Researcher: The target is a cyclic nucleotide-binding domain protein from Leptospira borgpetersenii, possibly just one domain of it: MNEIRDSNSWKALAESRHFRGLTSHQITQLELIMTLHKVNAGSILVKEKEFYGDAYIIRSGKVNVYQEGNLLAELTDGDFVGEIYNISKSFVSNYTFQAEIDTELYSIQQNDLIDYVKKNPGVYMRMNTVYS

The starting nanobody is: QVQLQESGGGLVQAGGSLRLSCAASGTILSINDMGWYRQAPGKQREWVAGILYIGVTDYADFVKGRFTISRDNAKNTVFLQMNSLKPEDTAVYYCNRLVLGAGFIPIPWGKGTQVTVSS

Where do they meet?

Modeller: All the structures and binding outcomes here are computed, not measured. Numbering runs sequentially along each chain, without an antibody scheme. The site includes the target's G82–K89 loop, a helical surface around P121, Y124 and M125, and the N128–Y131 loop. The binder's CDR1 follows the first loop, CDR2 extends onto the helical surface, and CDR3 reaches across to strand residues such as the target's V65 and F97. Each variant is made from, and compared with, the best design so far, called the template.

Researcher: What does D58F+A102P do?

Modeller: It is predicted to strengthen binding and becomes the template. In CDR2, D58 hydrogen-bonds to the backbone of target G122, while F58 gives up that bond and lies against target V117 and P121. In CDR3, proline lacks an amide hydrogen, and position 102 trades a backbone bond with target G82 for contact with target L75 and E83. The binder's framework Y37 and W47 also gain contacts on the helical surface. That nonpolar patch plausibly suits a ring better than a charge, but neither mutation can be credited alone.

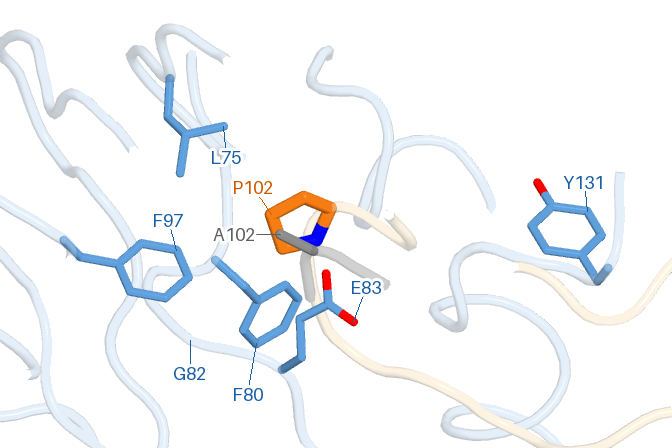
A102P near target L75, G82, E83 and F97, with the old side chain gray, the new one orange and target residues blue. Throughout, dashed lines are the polar contacts of just the one model drawn; the discussion ignores those that don't recur across predictions.

Researcher: How does F58L+L100M compare?

Modeller: Predicted affinity is far lower, so the template stays. L58 touches target P121, Y124 and M125 but misses V117. In CDR3, M100 keeps much of leucine's setting among target F80, Y124 and M127. Elsewhere, binder V99 loses its backbone pairing with target T129, and binder Y37 leaves target M125. The new shapes may fit less well despite being hydrophobic, though either could be responsible.

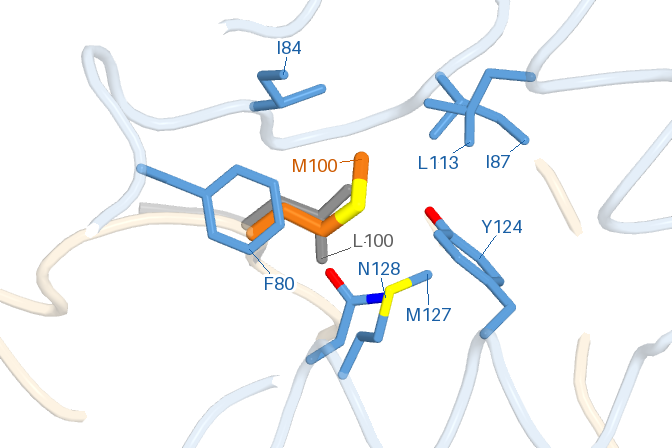
L100M among target F80, I84, Y124 and M127.

Researcher: And R97Y+L98Q, in CDR3?

Modeller: The pair is predicted to be severely damaging. In the template, R97 rests on target Y85, and L98 sits against target Y124, M125 and N128. The variant cannot be placed reliably, so its contacts are unknown. A polar amide may be a poor substitute for leucine there, but the loss of arginine could also matter.

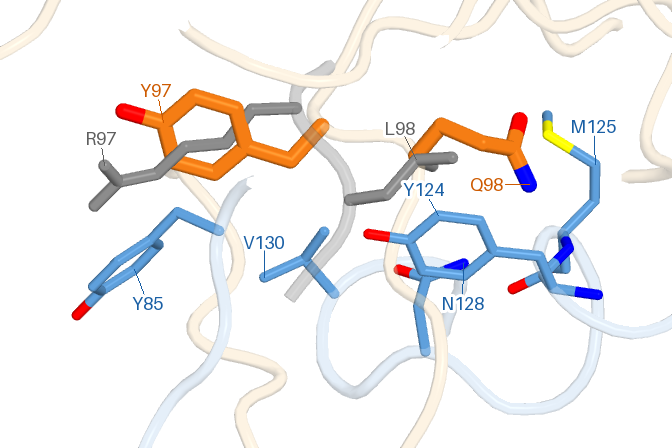
R97Y+L98Q laid onto the template's pose, beside target Y85, Y124, M125 and N128.

Researcher: What about V56Q+L98W?

Modeller: This is predicted to weaken binding greatly. The template's V56, in CDR2, touches target K118, but the variant has no dependable binding geometry to compare. Tryptophan may be too bulky for leucine's place beside target Y124 and M125, although its effect cannot be separated from that of V56Q.

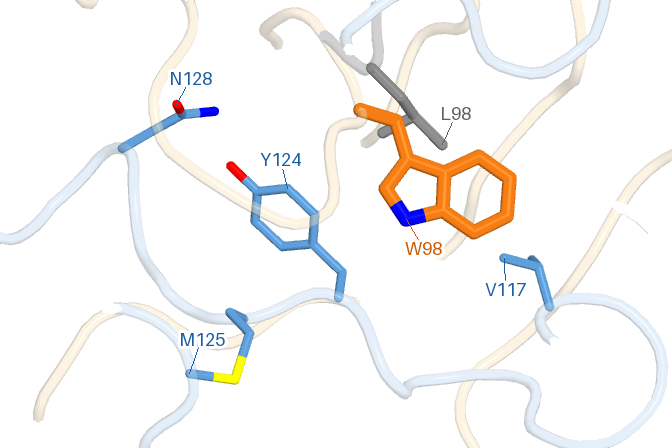
L98W with target V117, Y124, M125 and N128.

Researcher: What happens with L52F+F58L, both in CDR2?

Modeller: Predicted affinity falls steeply. In the template, L52 contacts target I87 and Y124, and F58 contacts target V117 and P121. With the ring and the branched chain exchanged, no trustworthy arrangement emerges. This suggests that their placement matters, beyond the overall hydrophobicity of CDR2.

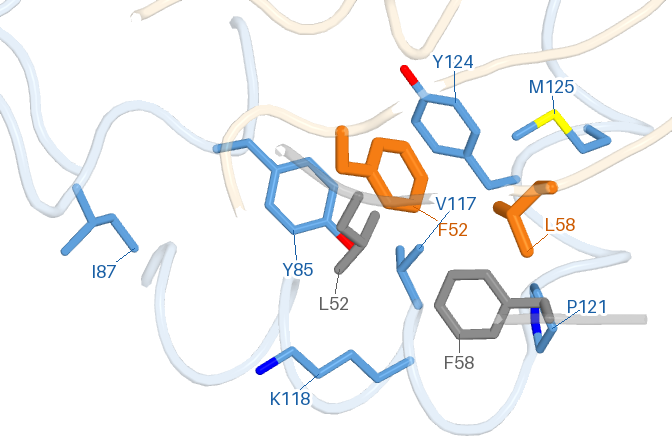
L52F+F58L near target I87, V117, P121 and Y124.

Researcher: How does I31Y in CDR1 fare?

Modeller: It is predicted to be tolerated, with no real gain, and is not kept. Both residues hydrogen-bond to target N86 through their own backbone, which probably explains why the side chain makes so little difference.

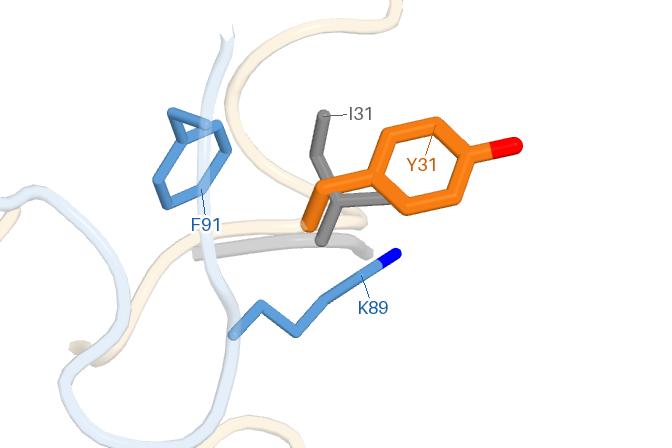
I31Y beside target K89 and F91.

Researcher: What does G103S do in CDR3?

Modeller: Predicted affinity is higher, and the template takes on S103. Glycine makes a backbone hydrogen bond to target E83, whereas serine touches target R17. Other contacts shift too: binder N32 gains a bond to the backbone of target Y85, binder R45 bonds through its backbone to target Y131, and binder I105 meets target E83 as binder P102 and F104 lose contacts there. The benefit may come from the new contact or from serine restricting the loop's shape.

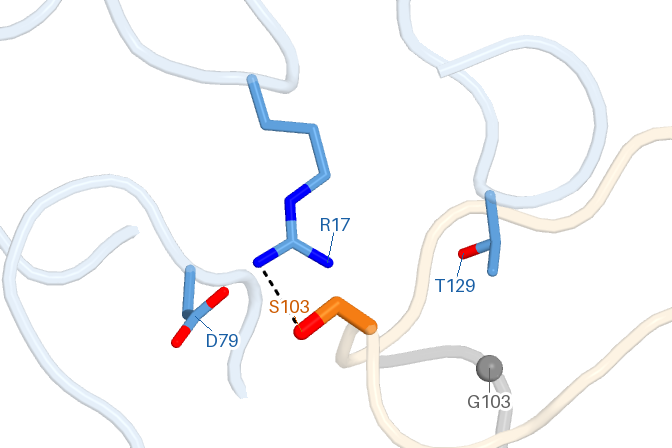
G103S near target R17, D79 and T129, with the earlier binder laid onto the variant's pose.

Researcher: And L52Y+I107V?

Modeller: That variant is predicted to weaken binding sharply. Y52 retains leucine's contacts with target I87 and Y124 and adds V117, while shortening residue 107 in CDR3 removes its steady contact with target V130. Binder N32 and Y37 lose their bonds to the target backbone, despite a new salt bridge between binder R97 and target E83. A ring at 52 may displace neighbouring contacts, which would also fit the L52F variant, but neither ring is tested alone.

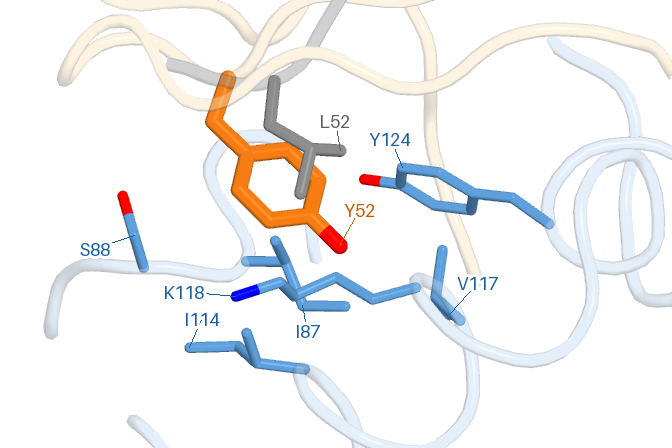
L52Y among target I87, V117, K118 and Y124.

Researcher: What is the effect of N32K in CDR1?

Modeller: Predicted affinity is lower. N32 hydrogen-bonds to the backbone of target Y85, whereas lysine merely lies against target Y85 and N86. Binder Y37 also loses its bond to the backbone of target M125. The short amide seems to offer a bonding geometry that the long, charged chain does not reproduce.

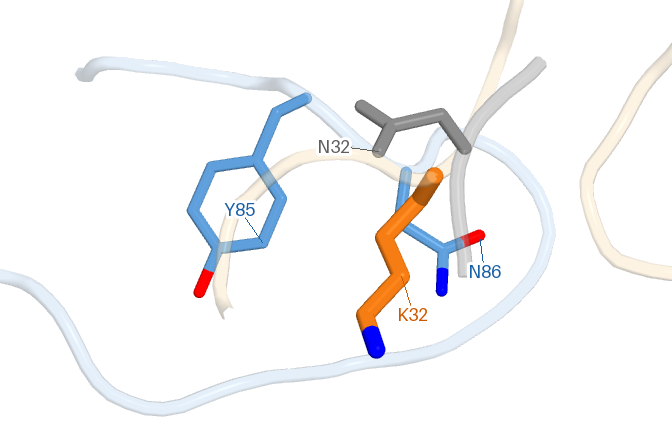
N32K beside target Y85 and N86.

Researcher: How does I31Y behave on the current template?

Modeller: Predicted affinity is essentially unchanged, and I31 stays. The backbone bond to target N86 persists, and an added contact between binder I107 and target T129 brings no evident benefit.

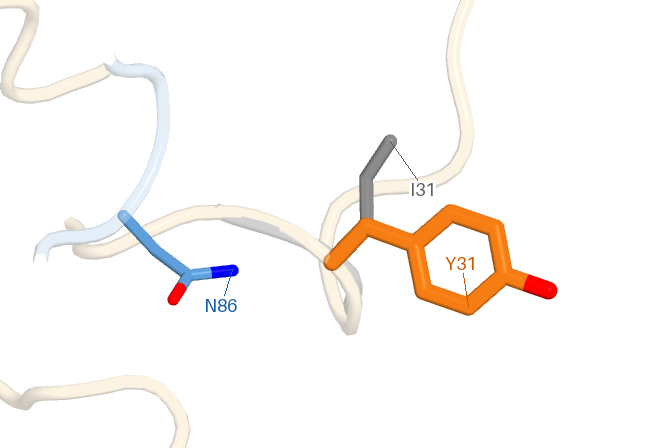
I31Y next to target N86.

Researcher: What about I31T+L98I?

Modeller: The pair is predicted to be tolerated, without displacing the template. T31 preserves the backbone bond to target N86, and I98 meets target Y124, M125 and N128 just as leucine does. Some hydrogen bonds elsewhere are lost, including that of binder N32, while binder V99 gains one to target N128. An aliphatic side chain of the same size appears sufficient at 98.

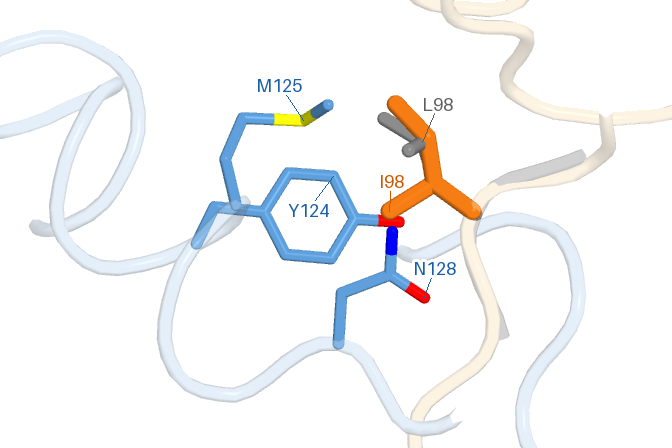
L98I against target Y124, M125 and N128.

Researcher: How does D33E+I105L come out?

Modeller: It is predicted to be damaging. In CDR1, E33 keeps aspartate's hydrogen bonds to target Y85, I87 and Y124 but no longer nestles against Y124. In CDR3, L105 still touches target E83 but loses target Y95. Both mutations conserve chemistry, so altered length or branching is the likely cause, with the share of each unknown.

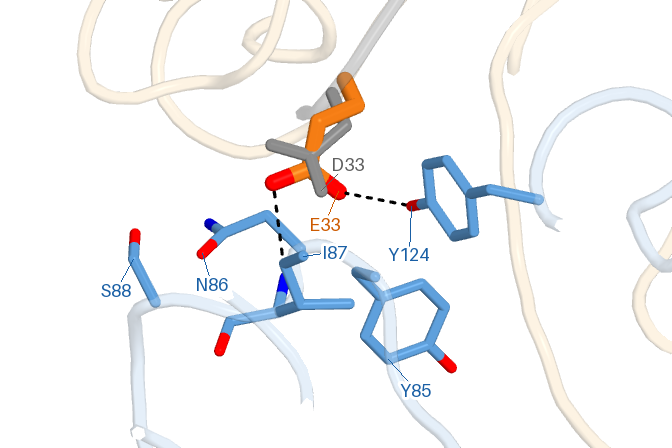
D33E with target Y85, N86, I87 and Y124.

Researcher: And D33S+G50N?

Modeller: Predicted affinity is much lower, and the binder's placement becomes uncertain. Serine may be too short to reproduce the bonds from D33 to target Y124 and the backbone of target I87. G50, in CDR2, only grazes target M125, and adding a side chain could crowd that spot. Both explanations are inferences from the template.

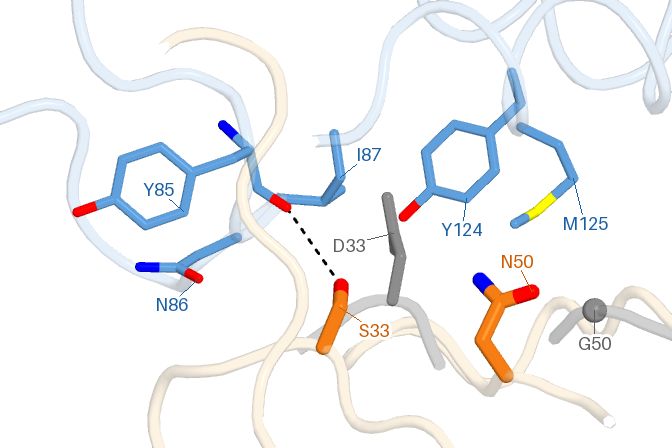
D33S+G50N near target Y85, I87, Y124 and M125.

Researcher: What does L98G do on its own?

Modeller: It is predicted to weaken binding substantially. Leucine's packing against target Y124, M125 and N128 gives way to faint contact with target I84, Y85 and N128, and binder Y37 loses its hold on target M125. This variant isolates position 98, and suggests that its side chain fills a space and supports the surrounding interface.

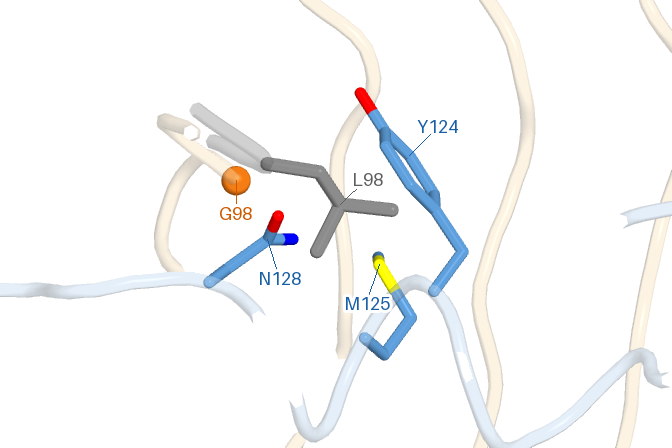
L98G beside target Y124, M125 and N128.

Researcher: How about I54L in CDR2?

Modeller: It is predicted to be neutral and is not adopted. Isoleucine only brushes target S88 and I114, while leucine sits more fully against S88. Nonpolar contact with a small polar residue probably offers little.

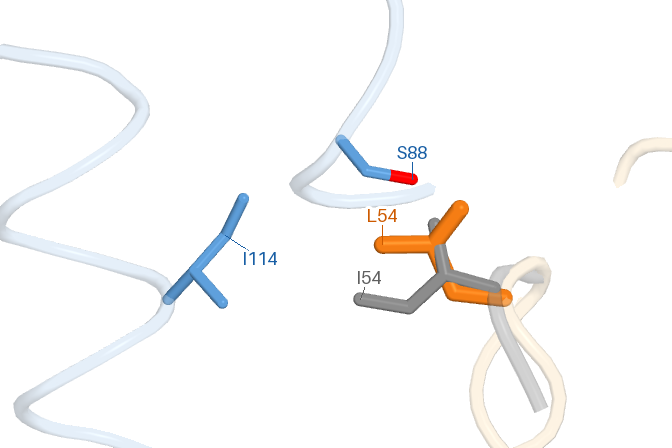
I54L near target S88 and I114.

Researcher: What happens with P106G+I107G in CDR3?

Modeller: The pair is predicted to be advantageous, and both glycines enter the template. Beforehand, P106 has no consistent target contact and I107 rests on target V130. The glycines only skim that region, so their own contacts do not explain the gain. Elsewhere, binder L98 gains a backbone bond to target Y124, and binder V99 and L100 gain packing with target T129 and I84 respectively, although binder S103 leaves target R17. Added backbone freedom may let CDR3 settle more closely.

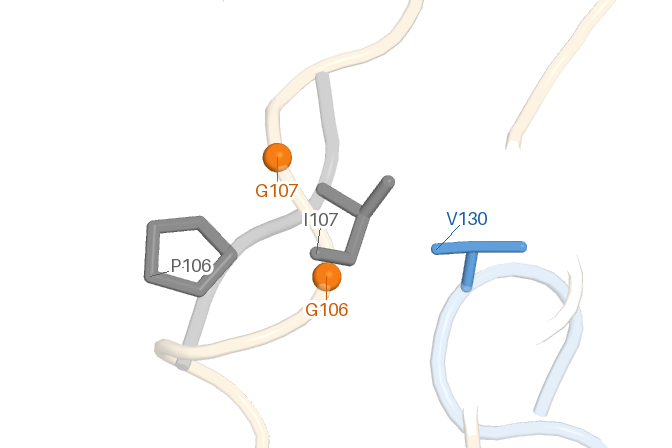
P106G+I107G beside target V130.

Researcher: And F104L, in the same loop?

Modeller: Predicted affinity stays about the same, so F104 remains. Phenylalanine spans target V65, A73 and Y95, while leucine reaches only Y95. A new hydrogen bond between binder S103 and target R17 may compensate, or the lost contacts may contribute little.

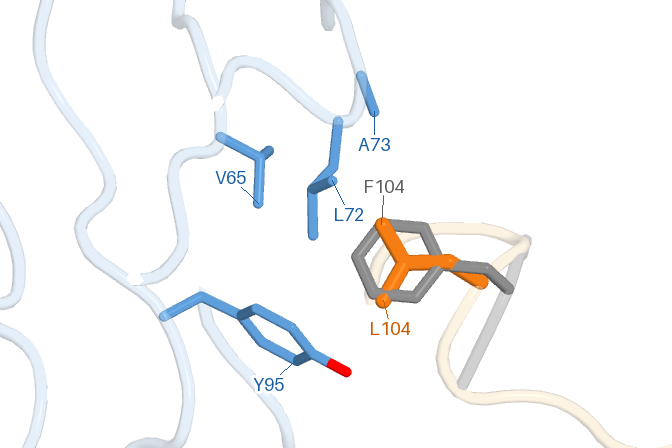
F104L among target V65, L72, A73 and Y95.

Researcher: Which design is best overall?

Modeller: The one carrying D58F+A102P+G103S+P106G+I107G. Its predicted affinity is far higher than that of the start, and its interface is modelled with confidence. Its sequence is: QVQLQESGGGLVQAGGSLRLSCAASGTILSINDMGWYRQAPGKQREWVAGILYIGVTFYADFVKGRFTISRDNAKNTVFLQMNSLKPEDTAVYYCNRLVLGPSFIGGPWGKGTQVTVSS

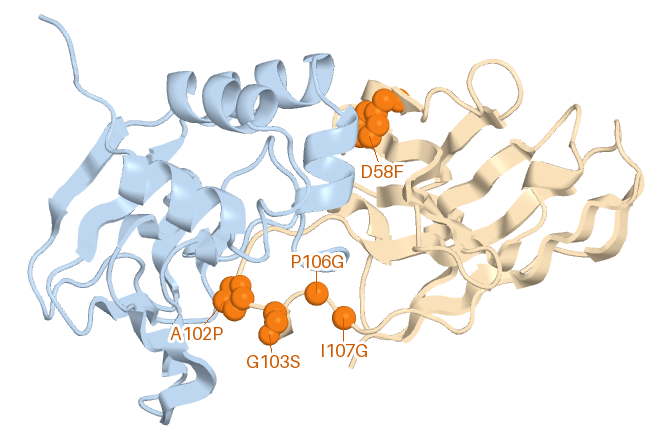
The whole final complex, with the target pale blue, the binder pale orange and side chains that differ from the start as orange spheres.

Researcher: What does this target want from a binder?

Modeller: The predictions favor a closely fitted hydrophobic centre around target P121, Y124 and M125. The clearest preference is for a medium aliphatic side chain at binder position 98, either leucine or isoleucine. Binder L52, F58 and L100 surround it, though the evidence for each comes from paired mutations, and framework Y37 and W47 add aromatic contacts. Along target Y85–I87, the predictions favor short hydrogen-bonding side chains, the binder's N32 and D33. In CDR3 they favor S103, P102 as introduced with F58, and the glycine pair at 106 and 107, probably for their effects on loop shape.

Binder positions 31, 54 and 104 are predicted to tolerate the substitutions tried. The predictions argue directly against glycine at 98 and lysine at 32. From paired mutations, and so less firmly, they also discourage glutamine or tryptophan at 98, aromatic rings at 52, leucine at 58, and lengthening or shortening D33.